Engineer: The target is a glutaredoxin domain-containing protein from Chloroflexota: MPLTLVMINRTSGCPQSTLARRILDDLGVDYVEQHYDVDPAVRERLLRWTGFLSIPTLYVADGDPAQPISPPEPITPGTSPRGIDRGSMLTEPSTDQLLAWLRKHGLTRASEWVLG

The starting binder is an antibody Fv, numbered sequentially along each chain: VH: EVQLQESGPSLVKPSQTLSLTCSVTGDSDSRLRQSWIRKFPGNKLEYMGYINLNGITYYHPSLKSRISITRDTSKNQYYLQLNSVTTEDTATYYCARGGLHYWGQGTSVTVSS VL: DIVLTQSPATLSVTPGDSVSLSCRASQSVDDRLHWYQQKSHESPRLLIKYATDLLSGIPSRFSGSGSGTDFTLSINSVETEDFGMYFCQQAKQKLYTFGGGTKLEIK

This is the structural model for those sequences.
Amino acid sequence: MPLTLVMINRTSGCPQSTLARRILDDLGVDYVEQHYDVDPAVRERLLRWTGFLSIPTLYVADGDPAQPISPPEPITPGTSPRGIDRGSMLTEPSTDQLLAWLRKHGLTRASEWVLG
Amino acid sequence: EVQLQESGPSLVKPSQTLSLTCSVTGDSDSRLRQSWIRKFPGNKLEYMGYINLNGITYYHPSLKSRISITRDTSKNQYYLQLNSVTTEDTATYYCARGGLHYWGQGTSVTVSS
Amino acid sequence: DIVLTQSPATLSVTPGDSVSLSCRASQSVDDRLHWYQQKSHESPRLLIKYATDLLSGIPSRFSGSGSGTDFTLSINSVETEDFGMYFCQQAKQKLYTFGGGTKLEIK
Repeated sequence: MPLTLVMINRTSGCPQSTLARRILDDLGVDYVEQHYDVDPAVRERLLRWTGFLSIPTLYVADGDPAQPISPPEPITPGTSPRGIDRGSMLTEPSTDQLLAWLRKHGLTRASEWVLG
Repeated sequence: EVQLQESGPSLVKPSQTLSLTCSVTGDSDSRLRQSWIRKFPGNKLEYMGYINLNGITYYHPSLKSRISITRDTSKNQYYLQLNSVTTEDTATYYCARGGLHYWGQGTSVTVSS
Repeated sequence: DIVLTQSPATLSVTPGDSVSLSCRASQSVDDRLHWYQQKSHESPRLLIKYATDLLSGIPSRFSGSGSGTDFTLSINSVETEDFGMYFCQQAKQKLYTFGGGTKLEIK
């Protein structure tokens, strides 16, 4: 099954979502963008997965863009999902965290983006 | 360093298929977006389409019935086929990688009887 | 399809002049607007990403501004090497589009 990268975002954007989008665009990695401020189902899933309205939240799917390829790995109750590699899902990553996670899923070779 | 080089015929007759190759060096990962762009006489650019990391293609609607973009990941090569060409397909053809950061030198193709 | 309209089509100037090139989008592209230079017999060269971000190695006399639908490329004190074609390109949609170009030529 080909992997689909999904990014949950907001239409009005924020600096962290803008950075993630620019990294994906520069690398030429295709993704599906979903907006929690427009789609209530996306908002509900985002809250369930992150405990907040934390964006950007990225995950890999293999058909239905509403379903990650695996449930995100659990995190300690009361802790933020920020920057934590949850297997199929990554929330509010740094540049290095995003590139490492993309490489792990075979979506890019991060060295190509930072070299040159 | 990523380098791209287009190759193929410089002259094609009307109604034939134009076939071009993009050879990519300095980057062995065939998973990045690879695009084809052409520049017409008169300096107009047209984004023809691309092939993504999964081998899925997206084509400009005006070309959809005639265009095919494929790849050979073992050779790090990307291919453009444009069927049923006319003189209006005369252009310089470029391949490009990622978000268009890397372009080939371009190859001039004339469609003439 | 997002249409990009560049104006003027041709700009004739003397080296040392300062110029501004316009790109207007038919609908908002946010900041996902890039500028390219193409000299005769060369491939396009990316100058500015995301409306304002100069690529490494591009002279500081080039600058970009704008967001949404109206964008400007400015060249402060044009040099002889700057003559050629300039194109804007939107990256809001998966299928990119380019503007019709502005030819910068010597007067």

Where does it sit?

Analyst: All structures and binding outcomes here are computed predictions, not measurements. The light chain meets a charged target helix bearing Arg21, Arg22, Asp25 and Asp26. The heavy chain covers target loop residues Gly28, Asp30 and Leu107.

Engineer: Heavy-chain Leu32, in CDR-H1, grazes target Leu27. Does p.Leu32Ile improve binding?

Analyst: No, it makes predicted binding worse, so leucine stays. Isoleucine also only grazes Leu27. Elsewhere, light-chain Lys94 gains a salt bridge to target Asp30, while heavy-chain Arg31 approaches target Arg109. That repulsion may contribute, but the contacts give no clear explanation.

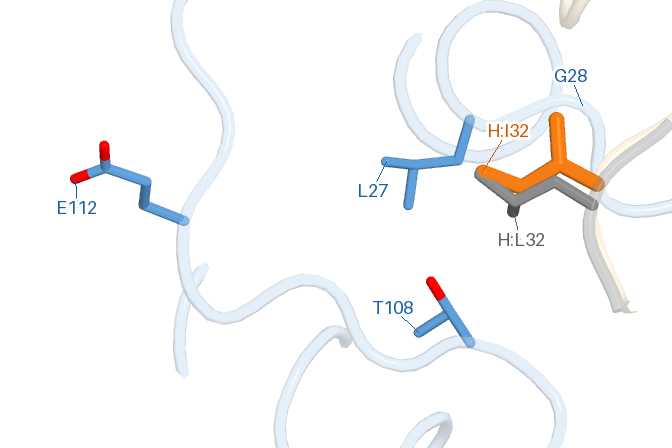
Heavy-chain p.Leu32Ile, with the old side chain gray, the new one orange, and target Leu27, Gly28, Thr108 and Glu112 blue. Here and below, any dashes link polar atoms that lie close in one sampled model; the text follows the consensus of the predictions, so the two can differ.

Engineer: Heavy-chain Leu53, in CDR-H2, rests against target Leu107. Does p.Leu53Gln retain, exceed or fall short of the starting design's binding?

Analyst: It exceeds it in the predictions and is carried forward. Glutamine lies against target Val29 and Asp30, hydrogen-bonding to the Asp30 backbone, and heavy-chain Arg33 gains a backbone hydrogen bond with target Gly28. An amide probably suits this loop's exposed backbone.

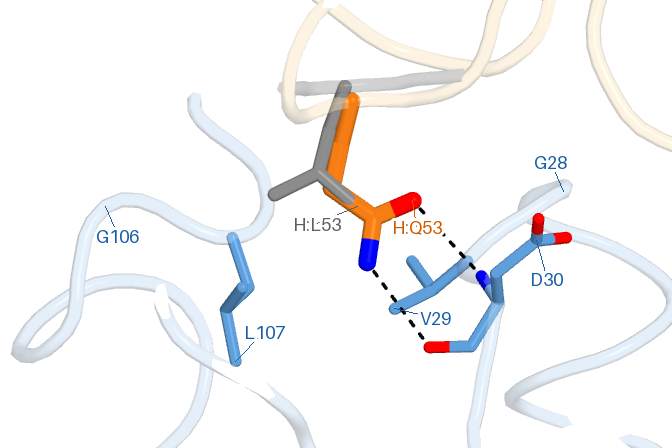
Heavy-chain p.Leu53Gln with target Gly28, Val29, Asp30 and Leu107.

Engineer: That Arg33, in CDR-H1, also rests on target Gly28 and forms a salt bridge with target Asp30. Is heavy-chain p.Arg33Leu an improvement?

Analyst: No, a large predicted regression. Leucine keeps the Gly28 contacts but loses the salt bridge, probably the main cost. Heavy-chain Gln53 also leaves target Val29, and heavy-chain Gly99 loses its hydrogen bond to target Asp26.

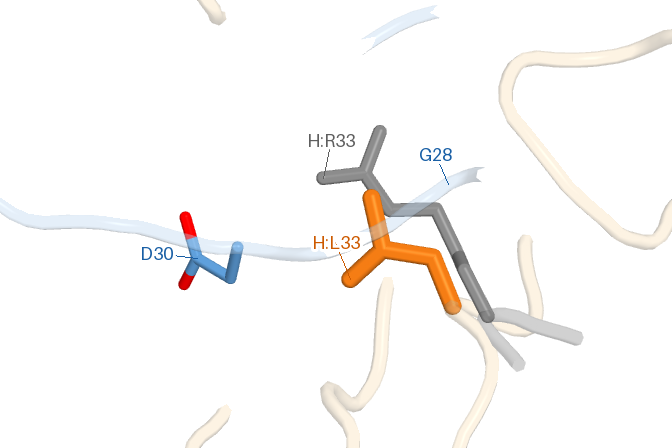
Heavy-chain p.Arg33Leu with target Gly28 and Asp30.

Engineer: Heavy-chain Asp27, in CDR-H1, brushes target Glu112. Would p.Asp27Phe outcompete the best design so far?

Analyst: Plausibly not; they look evenly matched in the predictions, and aspartate stays. Phenylalanine finds no lasting contact, suggesting this position contributes little.

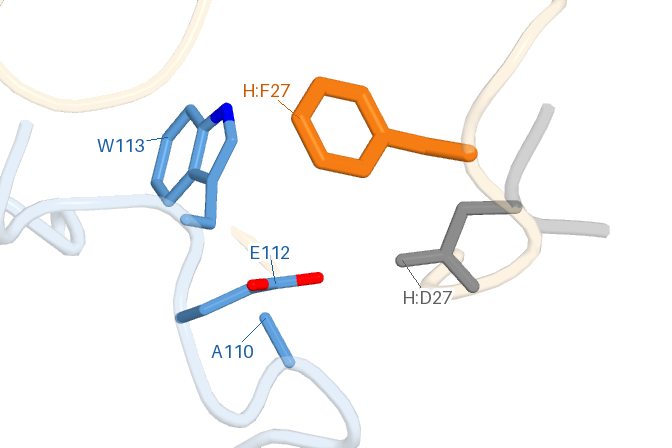
Heavy-chain p.Asp27Phe with target Ala110, Glu112 and Trp113.

Engineer: Heavy-chain Gly99, in CDR-H3, hydrogen-bonds backbone to backbone with target Asp26. How does the p.Gly99Tyr mutant bind compared with the best design so far?

Analyst: It is predicted to bind far more weakly. The mutant cannot be placed reliably, so its contacts are unknown. This spot may require glycine's small size or backbone freedom.

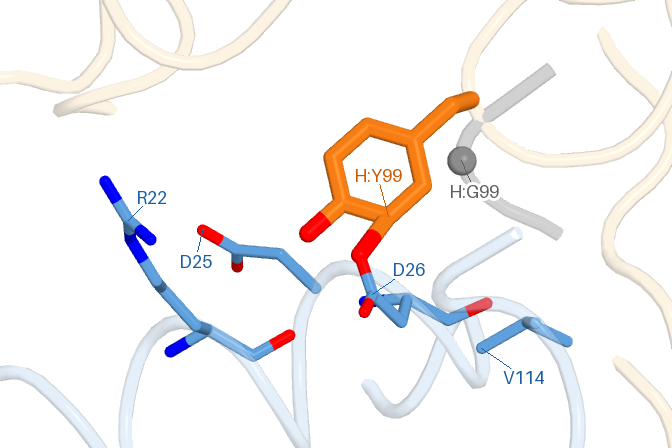
Heavy-chain p.Gly99Tyr with target Arg22, Asp25, Asp26 and Val114.

Engineer: Heavy-chain Asn52, in CDR-H2, touches and hydrogen-bonds to target Asp30. Does the antibody bind better with p.Asn52Glu?

Analyst: No, the prediction is far worse, with no dependable binding arrangement. Replacing a hydrogen-bond donor with a negative charge probably repels Asp30.

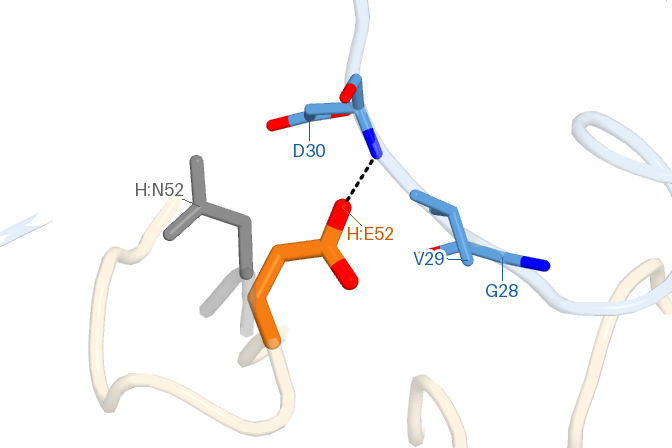
Heavy-chain p.Asn52Glu with target Gly28, Val29 and Asp30.

Engineer: Heavy-chain Asp27 skims target Glu112, and heavy-chain Tyr58, in CDR-H2, skims target Asp30. Do p.Asp27Asn and p.Tyr58Trp together improve binding?

Analyst: No, they make predicted binding far worse and leave the placement uncertain. Since position 27 tolerates phenylalanine, the bulky tryptophan is the likelier cause, but neither mutation is isolated.

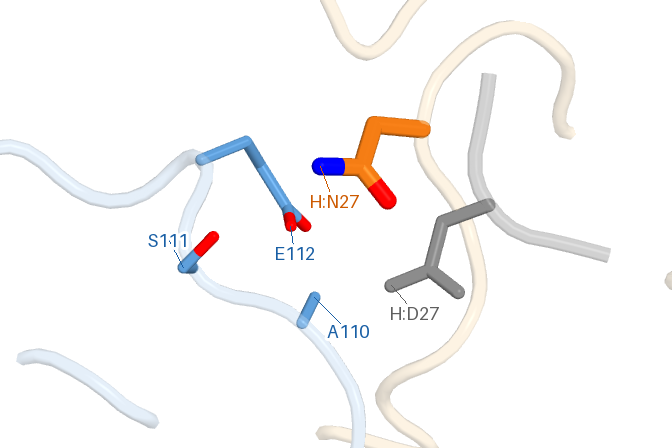
Heavy-chain p.Asp27Asn, overlaid on the earlier design's pose, with target Ala110, Ser111 and Glu112.

Engineer: Heavy-chain Arg31, in CDR-H1, sits near the like-charged target Arg109, while heavy-chain Gln53 holds target Val29 and Asp30. Does p.Arg31Tyr with p.Gln53Tyr retain, exceed or fall short of the binding of the best design so far?

Analyst: It is predicted to fall far short. Tyr31 lies against target Thr108 and Arg109, Tyr53 against target Leu107, and heavy-chain Ile56 against target Pro2. However, hydrogen bonds to the target backbone at Gly28 and Asp30 disappear, as does packing of heavy-chain Asn52 on target Asp30 and light-chain Tyr50 on target Asp26. Those losses probably outweigh the gains, though neither mutation can be blamed alone.

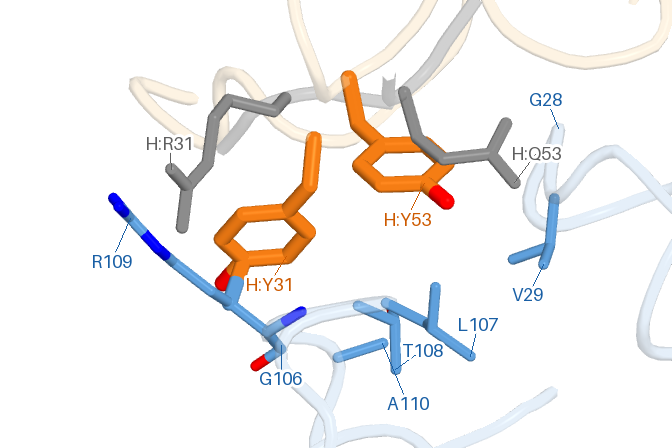
Heavy-chain p.Arg31Tyr and p.Gln53Tyr with target Val29, Leu107, Thr108 and Arg109.

Engineer: In the best design so far, heavy-chain Leu32 nestles against target Thr108 and Trp113, and heavy-chain Arg33 holds target Gly28 and Asp30. Is p.Leu32Thr with p.Arg33Leu an improvement?

Analyst: No, a large computed regression, without a trustworthy pose. The Arg33 mutation is very damaging alone and could explain this, so threonine's effect is unknown.

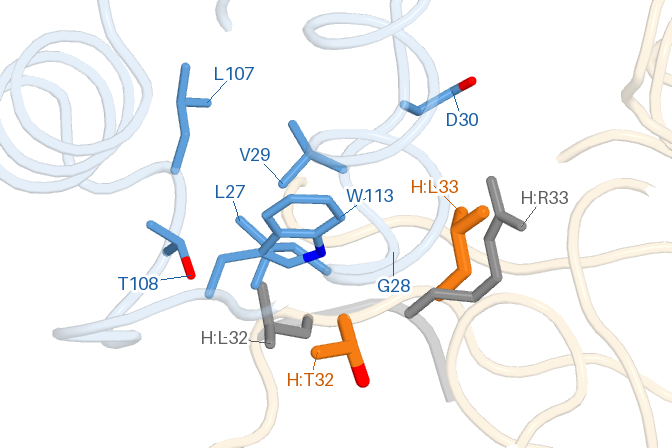
Heavy-chain p.Leu32Thr and p.Arg33Leu with target Gly28, Asp30, Thr108 and Trp113.

Engineer: Light-chain Tyr50, in CDR-L2, lies against target Arg22 and Asp26, hydrogen-bonding to Asp26 and the Arg22 backbone. Would p.Tyr50Leu outcompete the best design so far?

Analyst: No, it is expected to lose by a wide margin, and no reliable complex emerges. Leucine lacks both the flat ring and the hydroxyl, which probably fasten this loop to the helix.

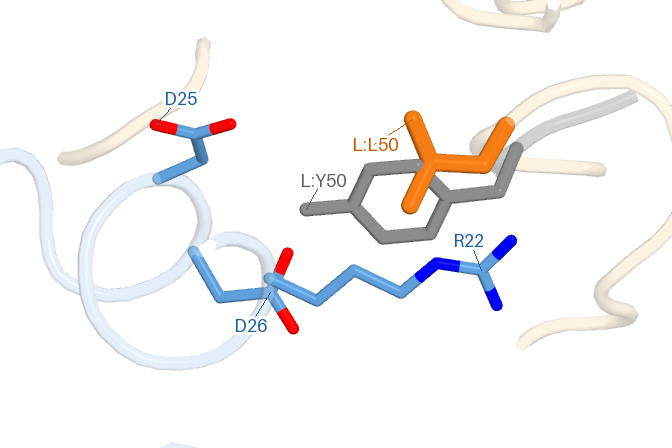
Light-chain p.Tyr50Leu, overlaid on the earlier design's pose, with target Arg22, Asp25 and Asp26.

Engineer: Heavy-chain Asn54, in CDR-H2, contacts target Pro2 and hydrogen-bonds to the backbone of target Leu3. How does p.Asn54Thr compare with the best design so far?

Analyst: Its modelled binding is far weaker. Threonine only brushes target Pro2, Leu3 and Leu107. Heavy-chain Leu32, Gln53 and Ile56 gain packing against target Leu27, Leu107 and Pro2 respectively, but that apparently cannot replace the amide's reach to the backbone.

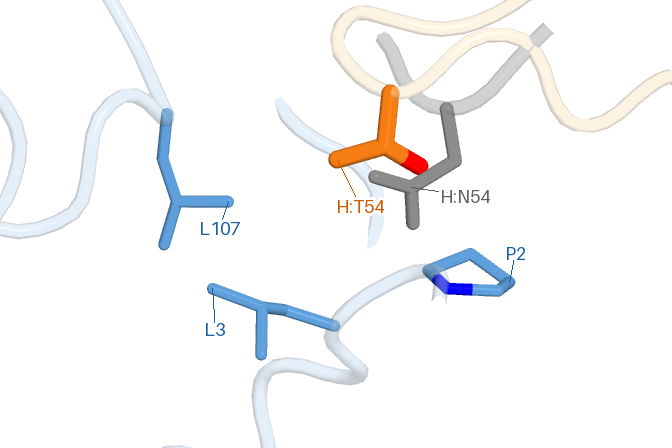
Heavy-chain p.Asn54Thr with target Pro2, Leu3 and Leu107.

Engineer: Heavy-chain Arg31 still sits near target Arg109, and light-chain Ala91, in CDR-L3, has no stable contact. Does the antibody bind better with heavy-chain p.Arg31Leu and light-chain p.Ala91Ile?

Analyst: Yes, better by prediction, and both are carried forward. Leu31 settles against target Gly106 and Leu107, and Ile91 reaches target Asp25. Added packing and relief of charge repulsion may both help, but the two mutations' contributions cannot be separated.

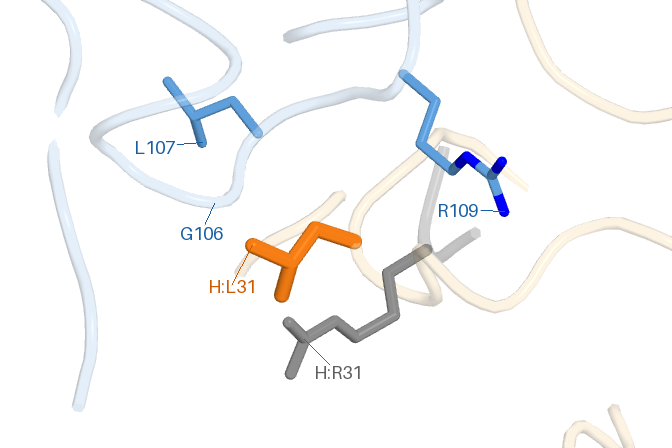
Heavy-chain p.Arg31Leu with target Gly106, Leu107 and Arg109.

Engineer: Light-chain Asp31, in CDR-L1, forms a salt bridge with target Arg22. Does p.Asp31Glu improve binding?

Analyst: No, it is predicted to be roughly neutral, so aspartate stays. Glutamate keeps the bridge and adds packing against Arg22, suggesting that either length delivers the charge.

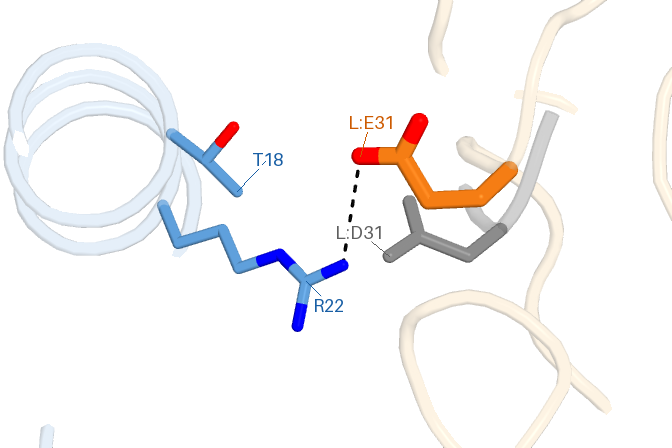
Light-chain p.Asp31Glu with target Thr18 and Arg22.

Engineer: Heavy-chain Arg33 engages target Gly28 and Asp30, and heavy-chain Asn54 engages target Pro2 and Leu3. Does p.Arg33Leu with p.Asn54Met match, exceed or fall short of the best design so far?

Analyst: Its computed binding falls far short, and the antibody shifts. Leu33 keeps only the packing against Gly28, Met54 moves to target Gly106 and Leu107, and heavy-chain Leu31 picks up target Arg109. Lost polar anchors are the likely cause, though methionine's share is unclear because Leu33 is harmful alone.

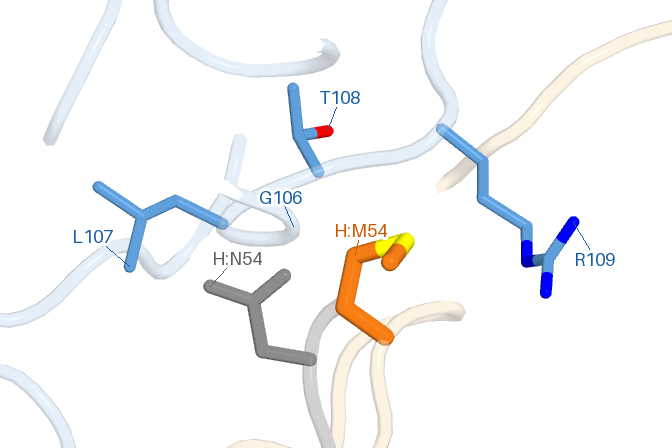
Heavy-chain p.Asn54Met, with the old binder overlaid on the new pose, beside target Gly106, Leu107, Thr108 and Arg109.

Engineer: Heavy-chain Gln53 contacts target Val29 and Asp30, and heavy-chain His101, in CDR-H3, leans on target Asp26. Is p.Gln53Tyr with p.His101Asn an improvement?

Analyst: No; predicted binding is neither better nor worse, and neither is kept. Tyr53 contacts target Val29, Asp30 and Leu107 and hydrogen-bonds to the backbone of target Leu3. Asn101 hardly reaches Asp26, while light-chain Lys94 gains a hydrogen bond to the backbone of target Tyr31. Gains and losses may cancel, and tyrosine at 53 seems tolerable in some settings.

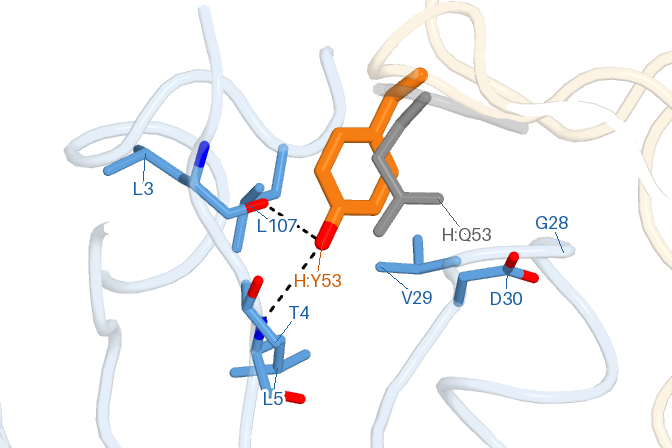
Heavy-chain p.Gln53Tyr with target Leu3, Val29, Asp30 and Leu107.

Engineer: Light-chain Asp31 pairs with target Arg22. Its neighbor Arg32 forms a salt bridge with target Asp25, hydrogen-bonds to target Tyr31 and lies against the like-charged target Arg21. Would light-chain p.Asp31Glu with p.Arg32Val outcompete the best design so far?

Analyst: No, it is expected to lose heavily, and its position on the target is unresolved. Glu31 alone is neutral, which points to valine: it can supply neither the salt bridge nor a side-chain hydrogen bond.

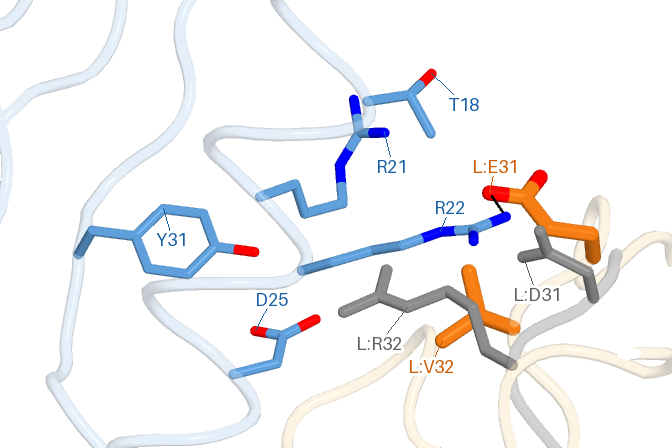
Light-chain p.Asp31Glu and p.Arg32Val with target Arg21, Arg22, Asp25 and Tyr31.

Engineer: Which design is best overall?

Analyst: The one carrying heavy-chain p.Arg31Leu and p.Leu53Gln with light-chain p.Ala91Ile: VH: EVQLQESGPSLVKPSQTLSLTCSVTGDSDSLLRQSWIRKFPGNKLEYMGYINQNGITYYHPSLKSRISITRDTSKNQYYLQLNSVTTEDTATYYCARGGLHYWGQGTSVTVSS VL: DIVLTQSPATLSVTPGDSVSLSCRASQSVDDRLHWYQQKSHESPRLLIKYATDLLSGIPSRFSGSGSGTDFTLSINSVETEDFGMYFCQQIKQKLYTFGGGTKLEIK

It is predicted to bind far better than the start, with moderate confidence in the modelled interface.

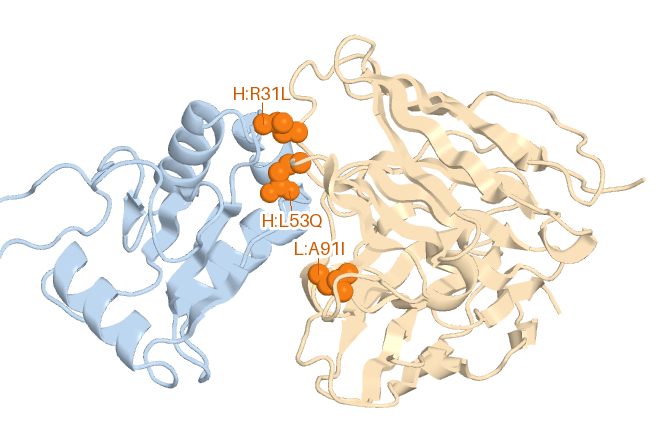
The final complex, with the target pale blue, the binder pale orange and the changed side chains as orange spheres.

Engineer: What does this target want from a binder?

Analyst: The predictions favor matched charges and hydrogen bonds at the center. Target Asp30 wants a cation and donors, supplied by heavy-chain Arg33, Tyr50 and Asn52. The target backbone nearby suits amides at heavy-chain 53 and 54. Along the helix, light-chain acids at 31 and 53 meet target Arg22, light-chain Arg32 and Lys49 meet target Asp25 and Asp26, and light-chain Tyr50 provides a ring and hydroxyl. Aliphatic side chains at heavy-chain 31 and light-chain 91 are favored as a pair.

They disfavor trading the central arginines or light-chain Tyr50 for aliphatic residues, and on the heavy chain, an acid at 52, a bulky ring at 99, or branching near the backbone at 32 or 54. Extra packing at the edge does not appear to repay a lost polar anchor.